Scientist: How does the starting antibody Fv sit on its target, the phosphocarrier protein HPr?

Target: MLRVNIMINNETGLHARPAALFAQTAQQFKSKVTISHAGNHGDAKSVLNILGLGICKGTEILVEADGVDERDALKALQNLVESNFTNTQFLVNDPGRKE

Starting design: VH: QVQLVQSGAEVKKPGSSVKVSCKASGGEKLSSLIGWVRQAPGQGLEWVGSVNFNDGIANYARKFQGRVTITADKSSNIAYMELTSLRFEDTAVYYCARYVFVRPDDDDDYNQSGMMVWGQGTTVTVSS VL: QSALTQPPSASGSPGQSVTISCTGTYNDIGNYNDVSWYQQHAGKVPKLMIFEVSNRPSGVPDRFSGSKSGNTASLTVSGLQAEDEADYYCSSLDLSEITLVFGGGTKLTVL

Computed backbone of the complex, before any changes:
């Protein structure tokens, strides 16, 4: 199991499109991926779980991955956040492209 | 354990408003997301909207936009749904529901994640 | 709002399998894993049977299974029993408003 703290700095936090992109990126990996904030936990592959955490701009989250591809999962999620949700190369259907 | 208790049945006239409460009590590792679903007599389930207790942000189904207000009181752990300009078609049972979250690495595995807890329903009757 | 399309009815004999479909109109069910199925007996509150496409909550028999392909989710009920006679609703995330939508429901009859 690997874990990383990620600072959420985009204006909307993990709401709407950022939440969808985060979940879709996590879904590309076989590892179990957990997102945590303020003692609450969720499945990072579920948009509803992410929305339920209420993650705003300036929030530090904990992301844990456990599985055969755990390192790649965390790297992909960290890169997504650091790119301000513009790195979508792992997604088959980008939610923003179907607006 | 986790329970959702809703306010009692209401009879309202067309054009008036109704405010239904939903008290979420107990529970651990719970989502702060509370949703509202209605069901007219003999009809299917229909999503009304939701609110997040952490930030108070609500989202509404487009059909109800402009007529519904969903709010949360963090201190009392109560969610409210207010529907205005009532019509005969608004006669329904109104449910609140909460999504229960469990960490994937808990002893119980993923089968506990996503468990939806429903309130008992509040019958709203719109009649003249 | 976009509703998910379900057949209005389905039927099977005891011991058989029945599959209920759920097709999206605005959202691609294939893009999100927040697809759920609910069972509702007459006069009762809905019960969650499947979440995240294919997962069963604790206490739901393994003869209930879920899947998706493209824009269509499916609920399969194998080994049909009389108590499976109920209404079944799918739900999915709708990205356009970050809300849920329900299908119109399927009345399952056990012959």
């Amino acid at each position: 199991m690997l874990r990383v703290n990620i600072m959420i700095n985009n204006e909307t936090g993990l709401h709407a499109r950022p939440a969808a992109l985060f979940a879709q990126t996590a879904q590309q990996f076989k590892s179990k991926v957990t997102i945590s904030h303020a003692g609450n936990h969720g499945d990072a592959k579920s948009v509803l779980n992410i929305l339920g955490l209420g993650i705003c701009k300036g929030t530090e989250i904990l992301v844990e991955a456990d599985g055969v591809d755990e390192r790649d999962a965390l790297k992909a999620l960290q890169n997504l956040v650091e790119s301000n949700f513009t790195n979508t190369q792992f997604l088959v259907n980008d939610p923003g492209r179907k607006e | 354990q986790v329970q959702l208790v809703q306010s009692g049945a209401e009879v309202k006239k067309p054009g008036s408003s109704v405010k239904v409460s939903c008290k979420a009590s107990g529970g651990e590792k719970l989502s702060s997301l509370i949703g509202w679903v209605r069901q007219a007599p003999g009809q299917g389930l229909e999503w009304v909207g939701s609110v997040n207790f952490n930030d108070g942000i609500a989202n509404y189904a487009r059909k109800f936009q402009g007529r519904v207000t969903i709010t949360a009181d963090k201190s009392s752990n109560i969610a409210y749904m207010e529907l205005t300009s009532l019509r005969f078609e608004d006669t329904a049972v109104y449910y609140c529901a909460r999504y229960v979250f469990v960490r994937p690495d808990d002893d119980d595995d993923y089968n506990q994640s996503g468990m939806m807890v429903w309130g008992q329903g509040t019958t709203v009757t719109v009649s003249s | 709002q976009s509703a998910l399309t379900q057949p209005p009815s389905a039927s099977g004999s005891p011991g058989q399998s029945v599959t209920i479909s759920c097709t999206g109109t605005y959202n691609d069910i294939g893009n999100y894993n927040d697809v759920s199925w609910y069972q509702q007996h007459a006069g009762k509150v809905p019960k969650l049977m499947i979440f995240e496409v294919s997962n069963r909550p604790s206490g739901v028999p393994d003869r209930f299974s879920g899947s998706k392909s493209g824009n269509t989710a499916s609920l399969t009920v194998s080994g049909l029993q009389a108590e499976d006679e109920a209404d079944y609703y799918c739900s999915s995330l709708d990205l356009s408003e970050i809300t849920l939508v329900f299908g119109g429901g399927t009345k399952l009859t056990v012959l």

Colleague: Numbering runs sequentially along each chain; binder residues carry VH or VL, and unprefixed residues are HPr's. VL D34 hydrogen-bonds to S46 and the backbone of V47 and L48, while VL L93 and VL L100 cover those two hydrophobic residues. VH N52, VH N54 and VH D55 hydrogen-bond to L51, L53 and H15, respectively. All structures and binding outcomes here are computer predictions, not measurements.

Scientist: What about VH N111→S, at a position with no stable target contact?

Colleague: It is predicted to be strongly deleterious. No reliable pose emerges, which the original contacts don't explain.

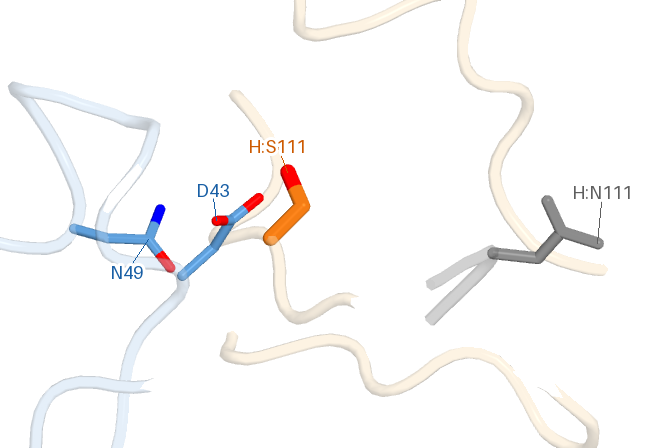
VH N111→S is overlaid on the earlier pose near D43 and N49, with the old side chain gray, the new orange and target residues blue. In every panel, a dashed line is a polar contact in that particular model; the text goes by what most predictions agree on, which may be fewer bonds.

Scientist: And VH Y110→W/VL D34→L/VL L93→Q? The tyrosine grazes K32, the aspartate holds S46 through L48, and the leucine meets V47.

Colleague: This candidate is also predicted to be strongly deleterious, with no dependable pose. Losing the aspartate's hydrogen bonds is one possible cause.

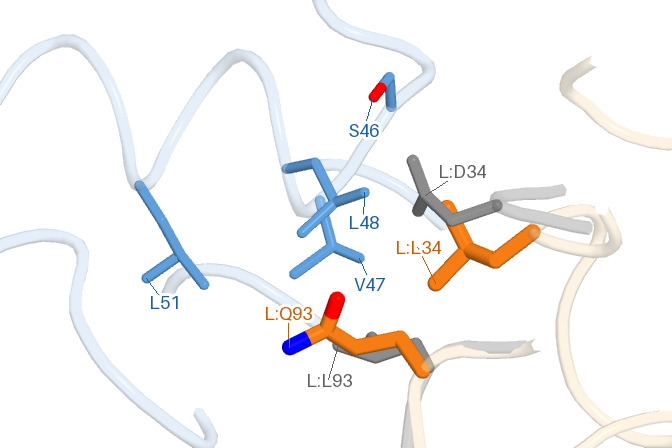
VL D34→L/VL L93→Q is overlaid on the earlier pose beside S46, V47, L48 and L51.

Scientist: VH I57 brushes H15. What does VH I57→T do?

Colleague: The prediction is neutral. Threonine touches H15 just as lightly, so little seems to depend on that contact.

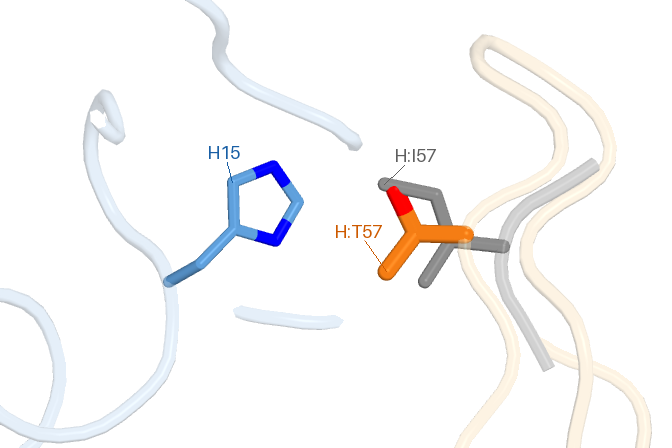
VH I57→T is shown beside H15.

Scientist: And VH S32→G, where serine skims G52?

Colleague: That is predicted to be neutral too, so the start remains the current lead. Glycine still skims G52, and VH F101 gains contact with H41 through D43, without evident benefit.

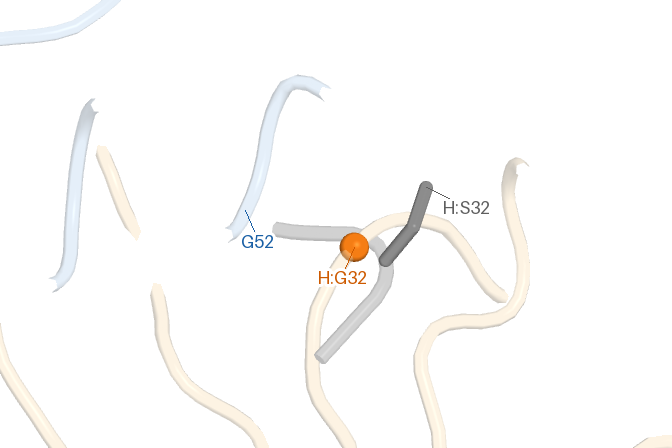
VH S32→G appears beside G52.

Scientist: Take VH S31→Y/VH P104→L/VL D34→L. Serine grazes G52, proline rests against K32 and T34, and aspartate bonds to S46 through L48.

Colleague: The combination is predicted to be severely deleterious, and its placement is uncertain. Leucine cannot reproduce the aspartate's bonds, though the other mutations may contribute.

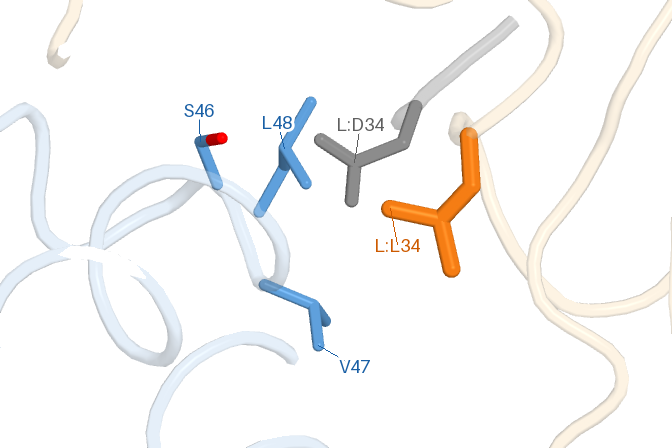
VL D34→L is shown with S46, V47 and L48.

Scientist: What of VH S31→Y/VL D28→W/VL D34→W? It changes the same serine and bonded aspartate, plus VL D28, which has no lasting contact.

Colleague: Again the prediction is strongly deleterious, without a trustworthy pose. Added bulk and lost hydrogen bonds could both matter.

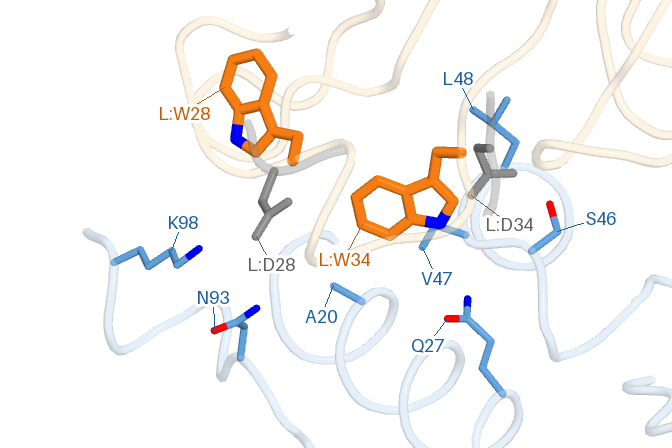
VL D28→W/VL D34→W is overlaid on the earlier pose, with Q27 and S46 through L48 among the residues drawn.

Scientist: Consider VH N52→Y/VH F101→I/VL L93→M. Asparagine bonds to L51's backbone, phenylalanine brushes H41, N49 and G52, and leucine meets V47.

Colleague: These are predicted to be strongly deleterious together. No convincing pose remains even with VL D34 intact, and the cause can't be isolated.

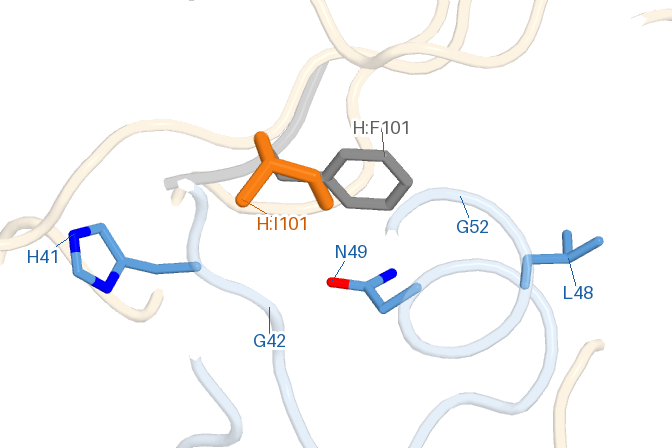
VH F101→I is overlaid on the earlier pose near H41, N49 and G52.

Scientist: How about VH S32→P/VH R103→D/VL N31→G? Serine skims G52, arginine lies against H41, and asparagine grazes Q24 and Q27.

Colleague: It is predicted to be deleterious. In a shifted pose, proline presses on G52, the new aspartate hardly reaches H41, and glycine's backbone bonds to Q24. VL D34 loses S46, which may outweigh the gains.

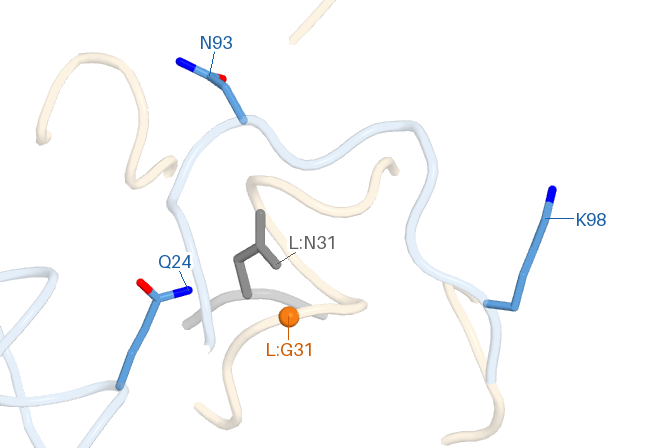
VL N31→G appears with Q24, N93 and K98.

Scientist: And VL D34→M alone, replacing the aspartate bonded to S46 through L48?

Colleague: It is predicted to be strongly deleterious, leaving no reliable pose. Backbone NH groups at a helix's start favor a negatively charged acceptor. Aspartate probably fills that role at V47 and L48, as methionine cannot.

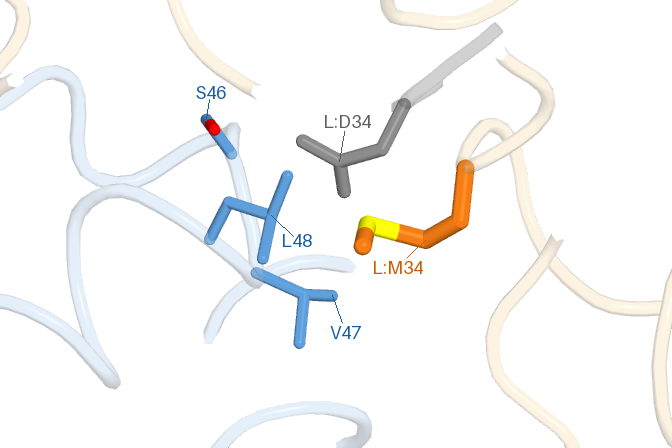
VL D34→M is shown against S46, V47 and L48.

Scientist: What about VH R103→D alone, replacing the arginine against H41?

Colleague: This is predicted to be beneficial and becomes the current lead. The aspartate makes no stable target contact, so contacts don't explain the gain. Its earlier companions apparently masked a useful mutation.

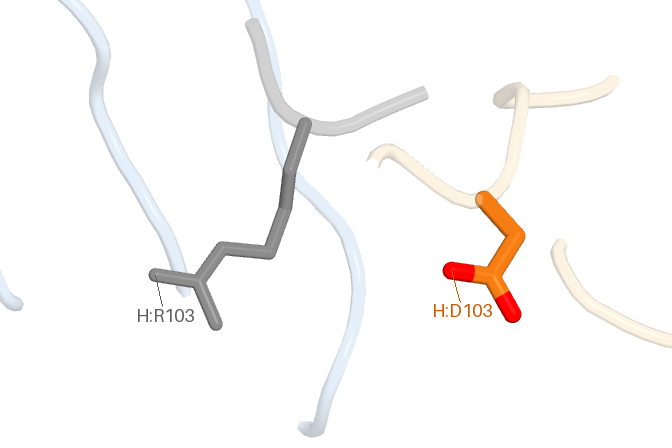
VH R103→D is shown with the old binder overlaid on the new pose and no target residue close enough to draw.

Scientist: From there, what of VH S31→V/VL D34→F/VL L100→I? Serine grazes G52, aspartate holds S46 through L48, and leucine meets L48.

Colleague: The predicted effect is strongly deleterious. The binder shifts, with valine against N40 and both phenylalanine and isoleucine against L48. Hydrophobic contact seemingly cannot replace the aspartate's hydrogen bonds.

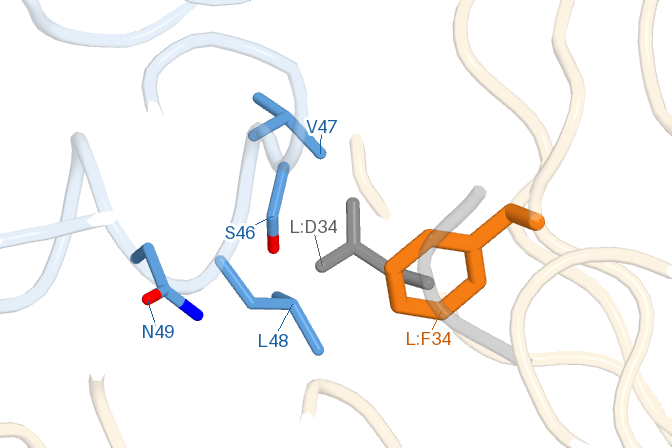
VL D34→F appears beside S46 through N49.

Scientist: And VH S32→P/VL Y32→N/VL L95→I? Serine now bonds to the backbone of L51, G52 and G54, tyrosine contacts Q24 and V47, and leucine contacts A20.

Colleague: The trio is predicted to be beneficial and is carried forward. The pose moves: proline rests on L53 and G54, asparagine has no steady partner, and isoleucine brushes Q24. VH S31 gains a bond to G52's backbone and VH L33 meets L51, perhaps repaying the lost bonds.

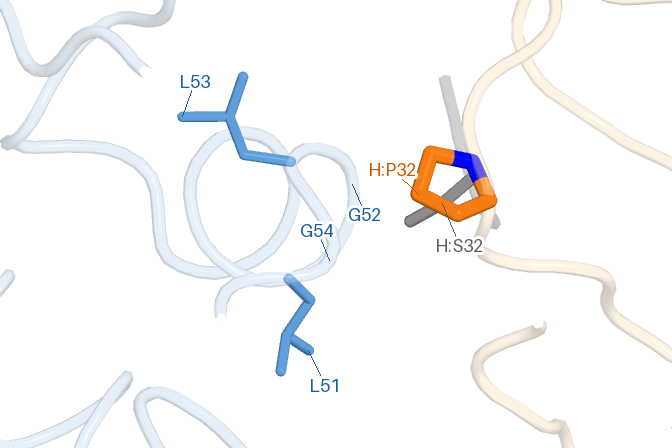
VH S32→P is shown along L51 through G54.

Scientist: VH D109 forms a salt bridge with K32. What does VH D109→S do?

Colleague: It is predicted to be deleterious. Serine loses that contact, suggesting that the charge pairing helps in this pose.

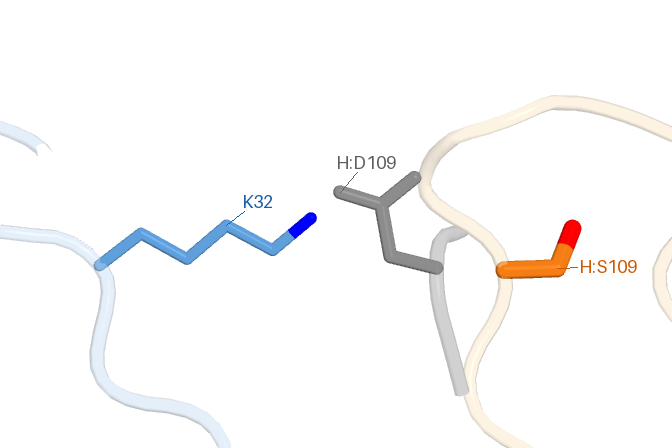
VH D109→S appears beside K32.

Scientist: Take VH S31→L/VH N52→F/VL N33→Y. Serine bonds to G52, the VH asparagine contacts G54, and the VL asparagine grazes Q27 and K45.

Colleague: This candidate is predicted to be deleterious. The binder shifts, leucine has no stable contact, phenylalanine meets L51 and G52, and tyrosine meets Q27. VH P32 and VL-independent packing by VH L33 also suffer, so a loosened loop may be responsible.

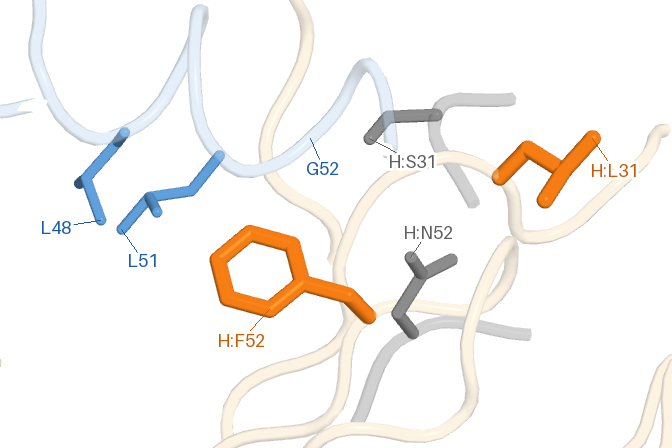
VH S31→L/VH N52→F appears near L48, L51 and G52, with the old binder overlaid on the new pose.

Scientist: How about VH K29→F/VH I34→A/VH M116→W? Lysine brushes N40, and the others have no steady contact.

Colleague: Together they are predicted to be beneficial, and they join the current lead. Phenylalanine only skims G39 and N40 and alanine stays uninvolved, but tryptophan reaches L48. In the shifted pose, VH Y99 contacts L48 and G52 and bonds to N49. Fuller burial of L48 may help, though no mutation can be credited alone.

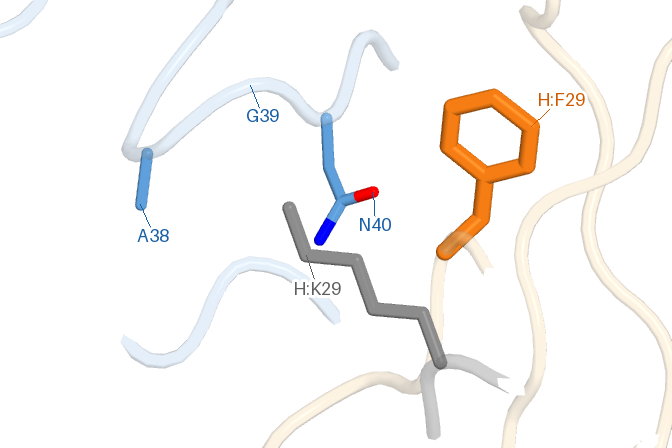
VH K29→F is shown near A38, G39 and N40.

Scientist: And VH F101→N/VL D34→R/VL I95→L? Phenylalanine contacts N40, G52 and L53, aspartate bonds to S46 and L48, and isoleucine meets V47.

Colleague: That is predicted to be strongly deleterious, with no credible pose. Arginine reverses a charge that seems to suit the helix's start, and lost aromatic packing may add to the cost.

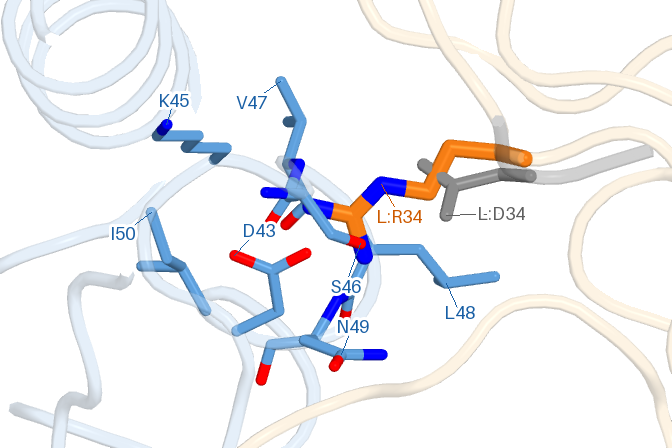
VL D34→R is overlaid on the earlier pose near D43 and K45 through I50.

Scientist: Consider VH Y99→K/VH Q112→R/VL I98→M. Tyrosine engages L48, N49 and G52, glutamine grazes residues including K32 and H41, and isoleucine contacts A16 and L51.

Colleague: The prediction is strongly deleterious. As the pose shifts, arginine brushes H41 and methionine adds V47, but lysine keeps only G52. Trading the tyrosine's packing and hydrogen bond for a charge is a plausible cause.

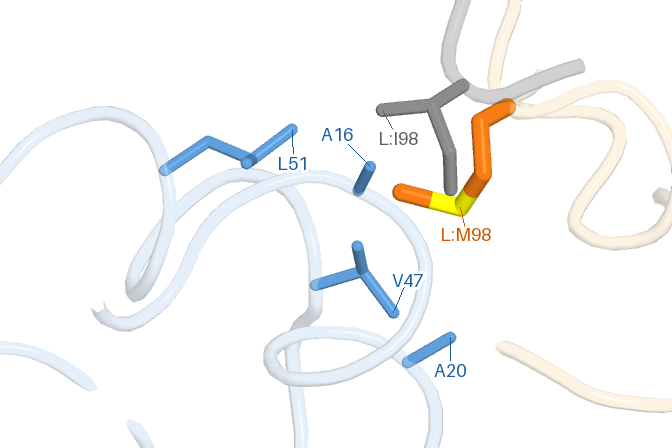
VL I98→M appears with A16, A20, V47 and L51.

Scientist: What of VH Y99→H/VH N111→S/VL L93→F? Besides that tyrosine, it changes an asparagine skimming N40 through G42 and a leucine against V47 and L48.

Colleague: It is predicted to be deleterious. Phenylalanine adds L51 and serine grazes K32, H41 and G42, while histidine scarcely reaches L48 and G52 and loses the N49 bond. That loss may matter, but VH N111→S was also unfavorable alone in the starting design.

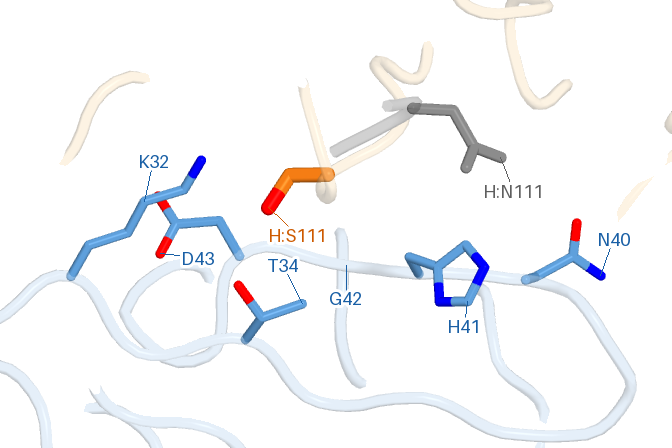
VH N111→S is shown near K32, T34 and N40 through D43.

Scientist: Which design comes out best overall?

Colleague: The one carrying VH K29→F/VH S32→P/VH I34→A/VH R103→D/VH M116→W/VL Y32→N/VL L95→I. It is predicted to bind far better than the start, with a confidently modelled interface.

Final design: VH: QVQLVQSGAEVKKPGSSVKVSCKASGGEFLSPLAGWVRQAPGQGLEWVGSVNFNDGIANYARKFQGRVTITADKSSNIAYMELTSLRFEDTAVYYCARYVFVDPDDDDDYNQSGMWVWGQGTTVTVSS VL: QSALTQPPSASGSPGQSVTISCTGTYNDIGNNNDVSWYQQHAGKVPKLMIFEVSNRPSGVPDRFSGSKSGNTASLTVSGLQAEDEADYYCSSLDISEITLVFGGGTKLTVL

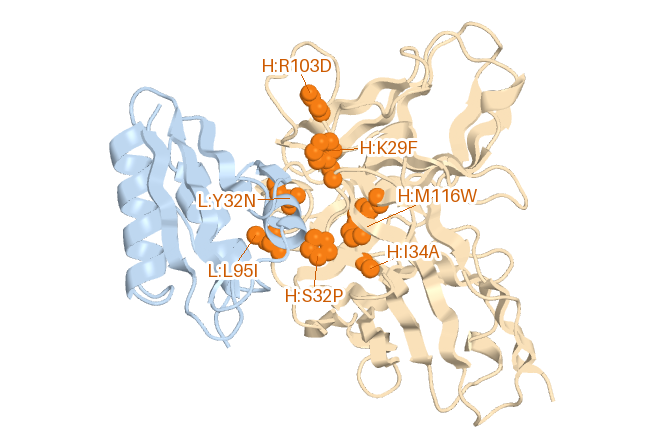
The final complex shows HPr in pale blue, the binder in pale orange and the changed side chains as orange spheres.

Scientist: So what does this target want from a binder?

Colleague: The predictions most clearly favor aspartate at VL 34, bonding to S46 and the adjoining backbone. Around it, they favor hydrophobic cover for V47, L48 and L51 from VL L93, VL I95, VL I98, VH L33 and VH W116, with VH Y99 supplying both a ring and a bond to N49. Compact VH S31 and VH P32, with aromatic VH F101, fit against G52 and L53, while polar VH N52 bonds to H15. Aspartate is preferred over arginine at VH 103, for unclear reasons.

They argue against hydrophobic or positive replacements for VL D34 and against serine at VH 109 or VH 111. Replacing VH S31, VH N52, VH Y99 or VH F101 also looks risky, though that evidence comes only from combined mutations.